Side-chain replacements in a minibinder against a Yersinia protein

The target was a carboxymuconolactone decarboxylase-like domain-containing protein from Yersinia, possibly represented here by a single domain. Its binding site was largely helical, with a nonpolar surface that included F8, Y16, V20, M24, F51, M55, F59 and F134, accompanied by charged residues such as K10, D27, K28, K33 and E37.

Target sequence: MVEQRLYFSKLSPATYEALVSASMSLDKSSLPKMLIELIFMRVSQINGCAFCLDMHGKFLRNHGFDNAKMDVIAGWKLSNLFSEAERAALDWAEAVTHITTSGTPDSTFNALKAHFTDTQISDLTFAISIMNAFNRLAVSLRQ

Starting binder sequence: DDIEGLSEDELMSADNMVRYLEMKLRFSGESLDNVDEAEAFLDEAVSLLYEDEERKERVRRVFRRLWRRLVAAQ

Structure prediction before any mutation:
């Protein structure tokens, strides 16, 4: 059993509430909720957040996400189960998550424009950034 | 059982709100059956996302049903 370090939503309630509000406002985005959740799942895999993996995996399964597709999210580059829009979003999610080592290449960014509006790309980038923030809090403070 | 006029978006929204409340209570070490906290959270969440009172009420009803099921499963 992994021991909890700090209860950060109790210790930093105003900051945590602001982060939650930012995350919940993504429900106003025209991005499909299931795409956002796919991105949340992939980012959580990269960061190793067990709590987040369980939460987002349950949501995806509860709302019809295919189990075979779920099993291969981490291998999306070599799988034919992901649409071109999903592949562009996944590639961007990996680049933004690994930003200090991969950067965010122009080619990865430009691939998004074939599938998403500027507002949707902005929302996607917020979604990736917010999920990384939640992952880092949960992993480092041991949720 | 069924809530009249409920869309899949409203169901997903309620489910999402329950997940955020669960996360908040677990990250604070609070009990999942804290009714006052759950109702306060719900009021803020529906106000953030909706202006239409009928949509708010449908989402509240689904949220409360899902929340009760989550608490009972503990």
């Amino acid at each position: 059993m992994v021991e909890q370090r700090l209860y950060f939503s109790k210790l930093s309630p105003a900051t945590y509430e602001a982060l939650v509000s930012a995350s919940m406002s993504l429900d106003k985005s025209s991005l499909p909720k299931m795409l956002i959740e796919l991105i949340f799942m992939r980012v959580s895999q990269i960061n190793g957040c067990a709590f987040c993996l369980d939460m987002h995996g349950k949501f995806l399964r509860n709302h019809g996400f295919d189990n075979a597709k779920m099993d291969v999210i981490a291998g999306w580059k070599l799988s034919n189960l992901f649409s071109e829009a999903e592949r562009a979003a996944l590639d961007w999610a990996e680049a933004v998550t690994h930003i200090t080592t991969s950067g965010t290449p122009d080619s990865t960014f430009n691939a998004l424009k074939a599938h998403f509006t500027d507002t949707q790309i902005s929302d996607l980038t917020f979604a990736i950034s917010i999920m990384n923030a939640f992952n880092r809090l949960a992993v480092s403070l041991r949720q | 059982d069924d809530i009249e006029g409920l869309s899949e978006d409203e169901l997903m929204s309620a489910d999402n709100m329950v997940r955020y409340l669960e996360m908040k209570l677990r990250f604070s070490g609070e009990s999942l059956d804290n009714v006052d906290e759950a109702e306060a959270f719900l009021d803020e969440a529906v106000s953030l996302l909706y202006e239409d009172e009928e949509r708010k009420e449908r989402v509240r009803r689904v949220f409360r049903r899902l929340w009760r099921r989550l608490v009972a499963a503990q």

The 74-residue binder laid its first helix along this site, while its second helix reached target M24, D27 and K28. Each step altered the best binder so far, called the parent sequence, and was judged against it. All structures and binding outcomes were computed, and none rested on an affinity measurement.

In this binder, the first replacement, S13T, was predicted not to alter binding. The helix 1 serine had only grazed target D27, whereas threonine packed against it and formed a hydrogen bond. This added polar contact apparently counted for little, and the parent sequence was retained.

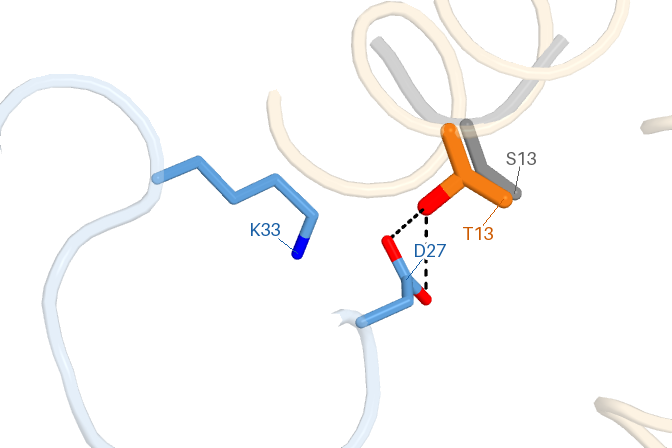
S13T beside target D27 and K33, with the old side chain gray, the new one orange and target residues blue. The close-ups each come from a single predicted structure, whose polar contacts are dashed; some don't hold up in repeat predictions, and the text doesn't count them.

Taken on its own, M23F appeared binding-neutral in the prediction and was not adopted. The helix 1 methionine lay against target F51, M55 and F134, and phenylalanine extended this to F8 and Y16. Binder F27 lost contact with target Y16, however, so the new ring may have partly taken over its neighbor's role.

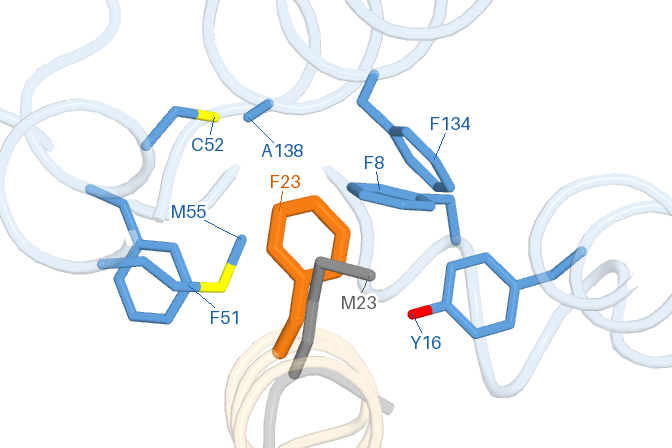
M23F among target F8, Y16, F51, M55 and F134.

L49F, in helix 2, made predicted binding no different. Phenylalanine kept the leucine's contacts with target D27 and K28 and also reached M24. Small losses elsewhere, including the backbone hydrogen bond between binder L48 and target K28, may have offset this, and leucine stayed.

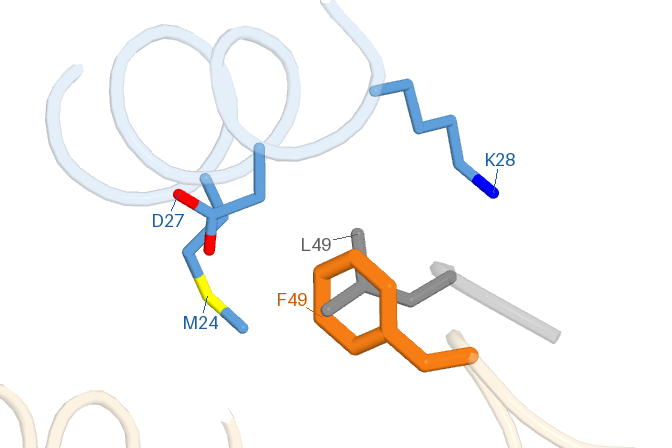
L49F beside target M24, D27 and K28.

The F27I variant was expected to bind on par with the parent sequence, which was kept. Near the end of helix 1, phenylalanine had rested against target F8, Y16, F51 and Q143. Isoleucine preserved these contacts and added S9, suggesting that this aromatic pocket could also accept an aliphatic side chain.

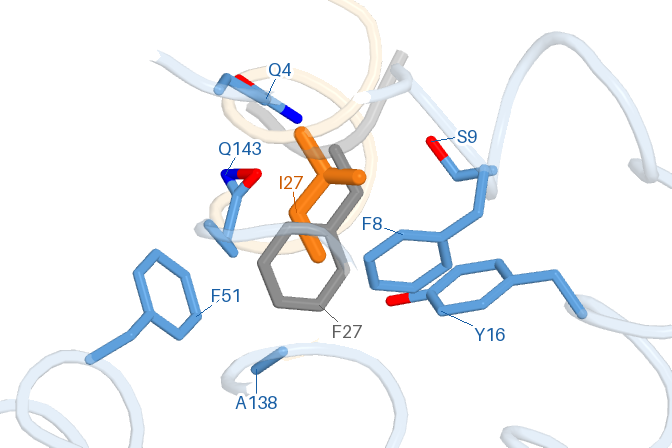
F27I with target F8, S9, Y16, F51 and Q143.

With G29I and L48Y together, the binder was predicted to bind less avidly, and both were discarded. Loop position 29 scarcely met the target as either residue. In helix 2, tyrosine gave up the leucine's packing against target S21 and M24 and lay against S25 and K28 instead. Either this shift or the loss of a flexible loop glycine could have been responsible.

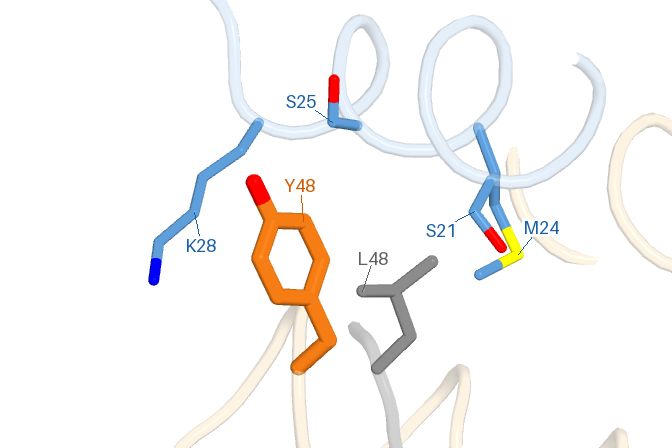
L48Y with target S21, M24, S25 and K28.

In this binder, S28E left computed binding essentially unchanged and was not kept. The serine at the end of helix 1 had touched target K10 and made a backbone hydrogen bond with S9. Glutamate made one with K10 instead, but formed no salt bridge with that lysine despite its opposite charge.

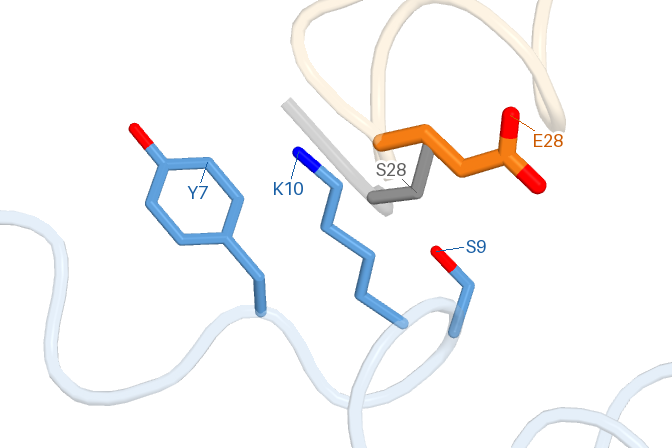
S28E near target Y7, S9 and K10.

Taken on its own, Y20A also appeared neutral for predicted binding. Midway along helix 1, tyrosine had covered target V20, S23, M24 and F134 and hydrogen-bonded to S23, while alanine hardly reached V20 and M24. Tyrosine was retained, but its extensive contacts seemed to bring little net benefit.

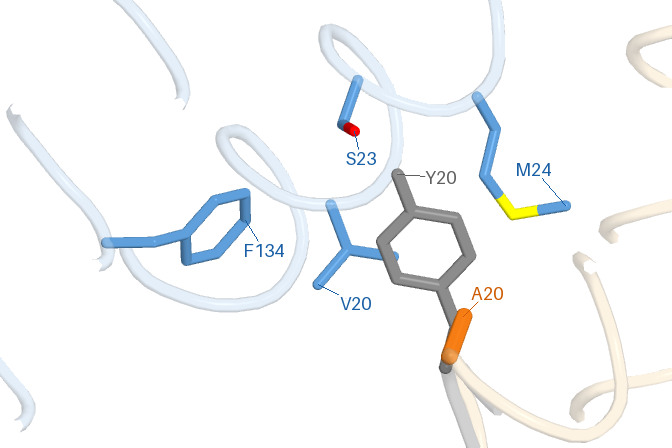
Y20A facing target V20, S23, M24 and F134.

M12R combined with S28V made predicted binding weaker, and the pair was rejected. Binder M12 had packed against target K33, F59 and H63, and binder S28 had met S9 and K10. The variant could not be placed reliably on the target, so its contacts offered no explanation. Arginine near target K33 could be repelled, and valine suits helices poorly, but neither possibility was tested separately.

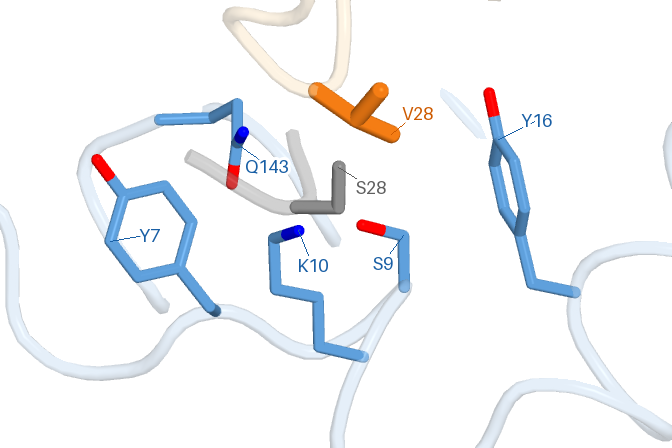
S28V with target Y7, S9, K10, Y16 and Q143.

The variant carrying F27I and L48K was expected to bind more weakly than the parent sequence and was dropped. Isoleucine again occupied the aromatic pocket, now with a backbone hydrogen bond to target Q4. Lysine hydrogen-bonded to target S21 but lost the leucine's packing against S21 and M24. Because F27I alone had been neutral, L48K was the likelier cause. Like tyrosine earlier, it had left M24, which suggested that leucine's nonpolar contact there was useful.

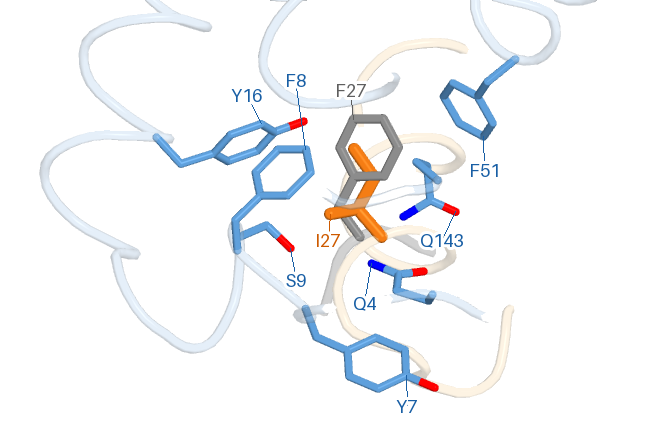
F27I with target Q4, F8, S9, Y16, F51 and Q143.

With Y20E, the binder was modelled as binding just as before, and the parent sequence stood. Glutamate kept the tyrosine's contacts with target V20 and M24 and its hydrogen bond to S23, but did not reach F134. The position thus tolerated a charge, although these neighbors offered no opposite charge to reward it.

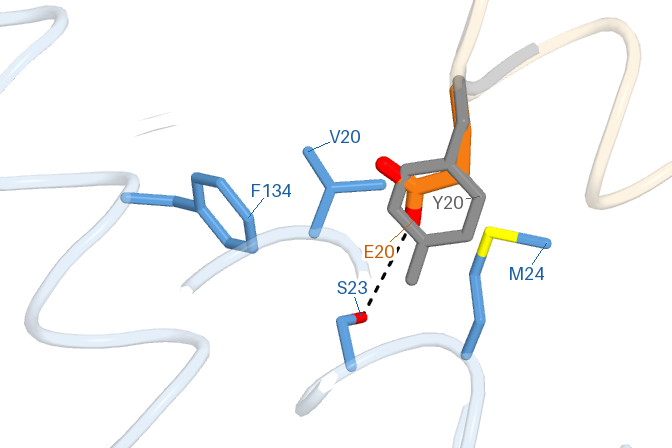
Y20E facing target V20, S23, M24 and F134.

In this binder, F27L was not predicted to alter binding and was set aside. Leucine matched the phenylalanine's packing against target F8, Y16, F51 and Q143. It gained a backbone hydrogen bond with target S9 as binder K24 lost one. As with isoleucine, a smaller hydrophobic residue seemed adequate but no better.

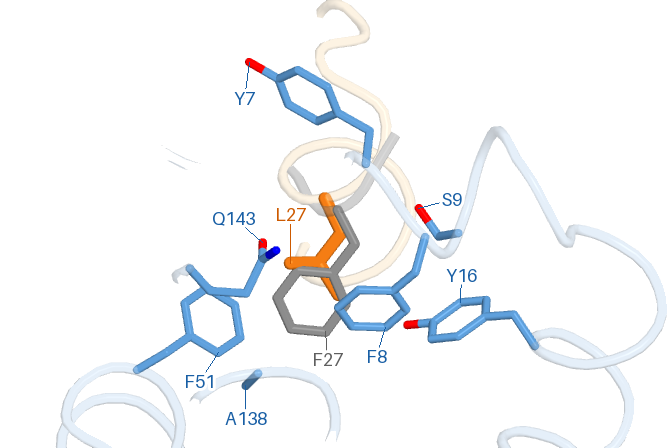
F27L with target F8, S9, Y16, F51 and Q143.

Taken on its own, Y20L appeared to favor binding in the prediction, and it entered the parent sequence. Leucine packed against target V20 and M24, giving up the tyrosine's contacts with S23 and F134. It plausibly covered this nonpolar patch better than alanine could, without burying a polar group as tyrosine or glutamate might. Polar contacts also formed elsewhere, including a salt bridge from binder D9 to target K33, but each had already appeared in a neutral variant.

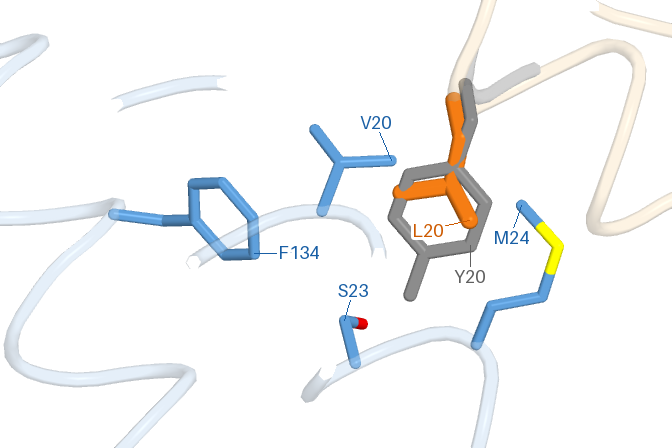
Y20L facing target V20, S23, M24 and F134.

N16R made predicted binding stronger and was carried forward. In the parent sequence, this helix 1 asparagine had only brushed target D27, E37 and F59. Arginine formed a salt bridge with D27, hydrogen-bonded to both the side chain and backbone of S23, and packed against F40. Its length and positive charge probably suited this acidic part of the site, which asparagine was too short to engage fully.

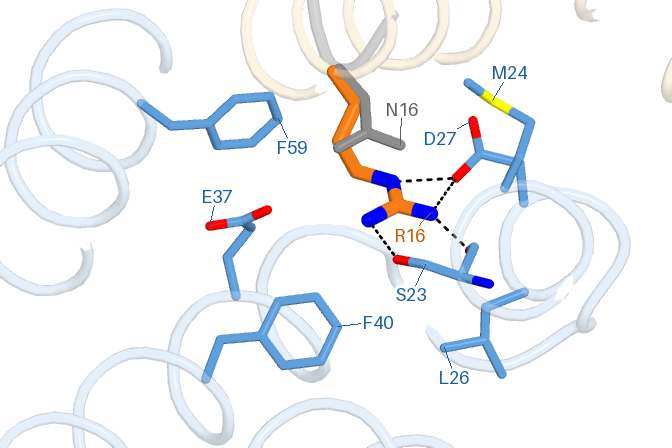
N16R with target S23, D27, E37, F40 and F59.

The K24G variant was expected to bind more strongly than the parent sequence and succeeded it. Glycine removed the helix 1 lysine's packing against target Y16 and E17 and its salt bridge with E17, leaving only a backbone hydrogen bond with S9. Meanwhile, binder E30 gained a salt bridge with target K10. The contacts did not readily explain the improvement, although removing a long side chain may have let the helix end settle differently.

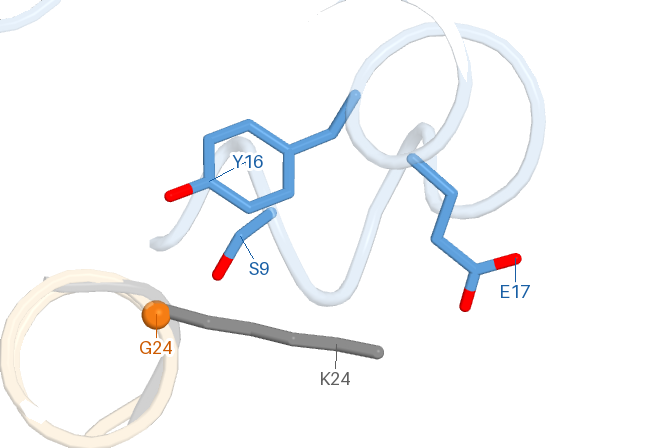
K24G near target S9, Y16 and E17.

With F27W and S28A together, the binder was predicted to bind more avidly, and both were kept. Tryptophan retained the phenylalanine's contacts with target F8, Y16, F51, A138 and Q143, reached F134, and made a backbone hydrogen bond with Q4. Alanine still touched target K10 but lost the serine's backbone hydrogen bond with S9, as did binder G24. The larger ring may have filled the pocket more completely, and alanine may have steadied the helix, but their contributions could not be separated.

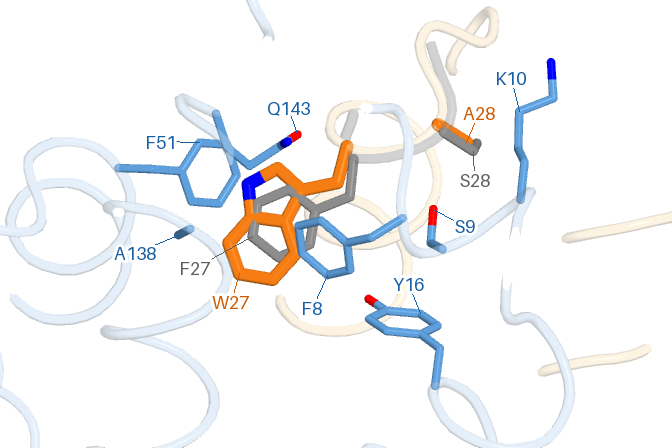
F27W and S28A with target F8, S9, K10, Y16, F51, A138 and Q143.

In this binder, A28Q together with L49M reduced predicted binding, and neither was adopted. Glutamine kept the alanine's contact with target K10 and added a backbone hydrogen bond. Methionine stayed against target D27 and K28 but lost the contact with M24 that leucine made in the parent sequence, and binder M17 also left M24. Poorer coverage of M24 was a possible cause, though binder F41 gained contact there and neither replacement was tested alone.

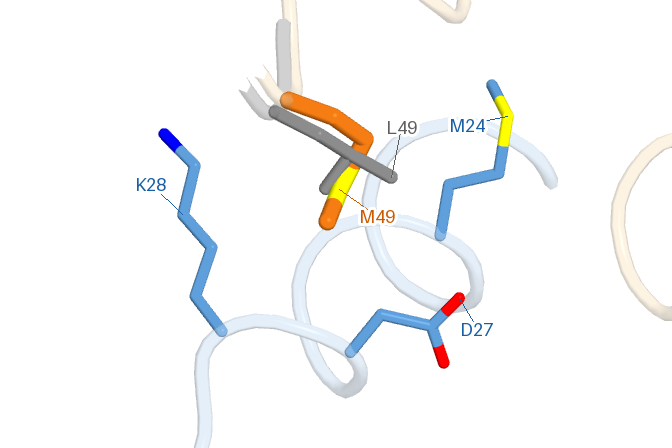
L49M beside target M24, D27 and K28.

The best design overall therefore carried N16R, Y20L, K24G, F27W and S28A. Its predicted binding was far better than that of the starting binder, and its interface was modelled with confidence.

Final binder sequence: DDIEGLSEDELMSADRMVRLLEMGLRWAGESLDNVDEAEAFLDEAVSLLYEDEERKERVRRVFRRLWRRLVAAQ

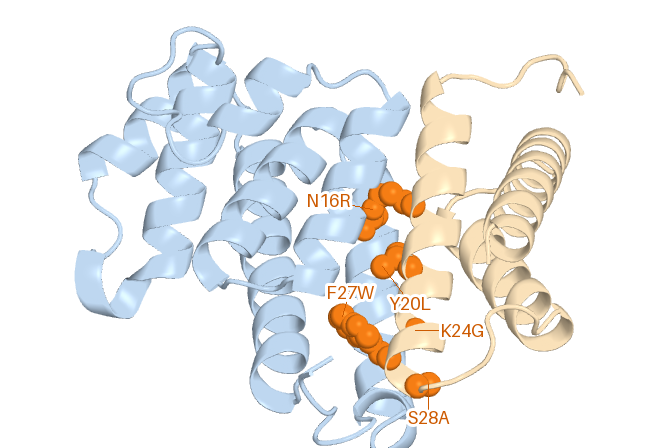
The final complex, with the target pale blue, the binder pale orange and side chains differing from the start shown as orange spheres.

Taken together, the predictions favored a largely nonpolar face on helix 1 with one well-placed positive charge. At binder position 16 they favored arginine, which in the final design reached target S23, D27 and E37. At position 20 they favored leucine, a medium-sized aliphatic residue against target M24, over tyrosine, alanine or glutamate. Position 27 accepted several hydrophobic side chains in the pocket around target F8, Y16 and F51, with tryptophan best when paired with alanine at 28, and position 24 did better with glycine than with lysine. The rest of the interface rested mainly on binder M12 near target F59 and H63, binder M23 against target F51, M55 and F134, and binder L48 and L49 around target M24 and K28.

The predictions argued for caution with tyrosine or lysine at binder position 48, and with the pairs M12R with S28V and A28Q with L49M, although all were tested only in combination. Extra contacts from threonine at 13 or phenylalanine at 23 or 49 brought no predicted gain, so matching each side chain to the size and polarity of its surroundings seemed to matter more than simply touching more of the target.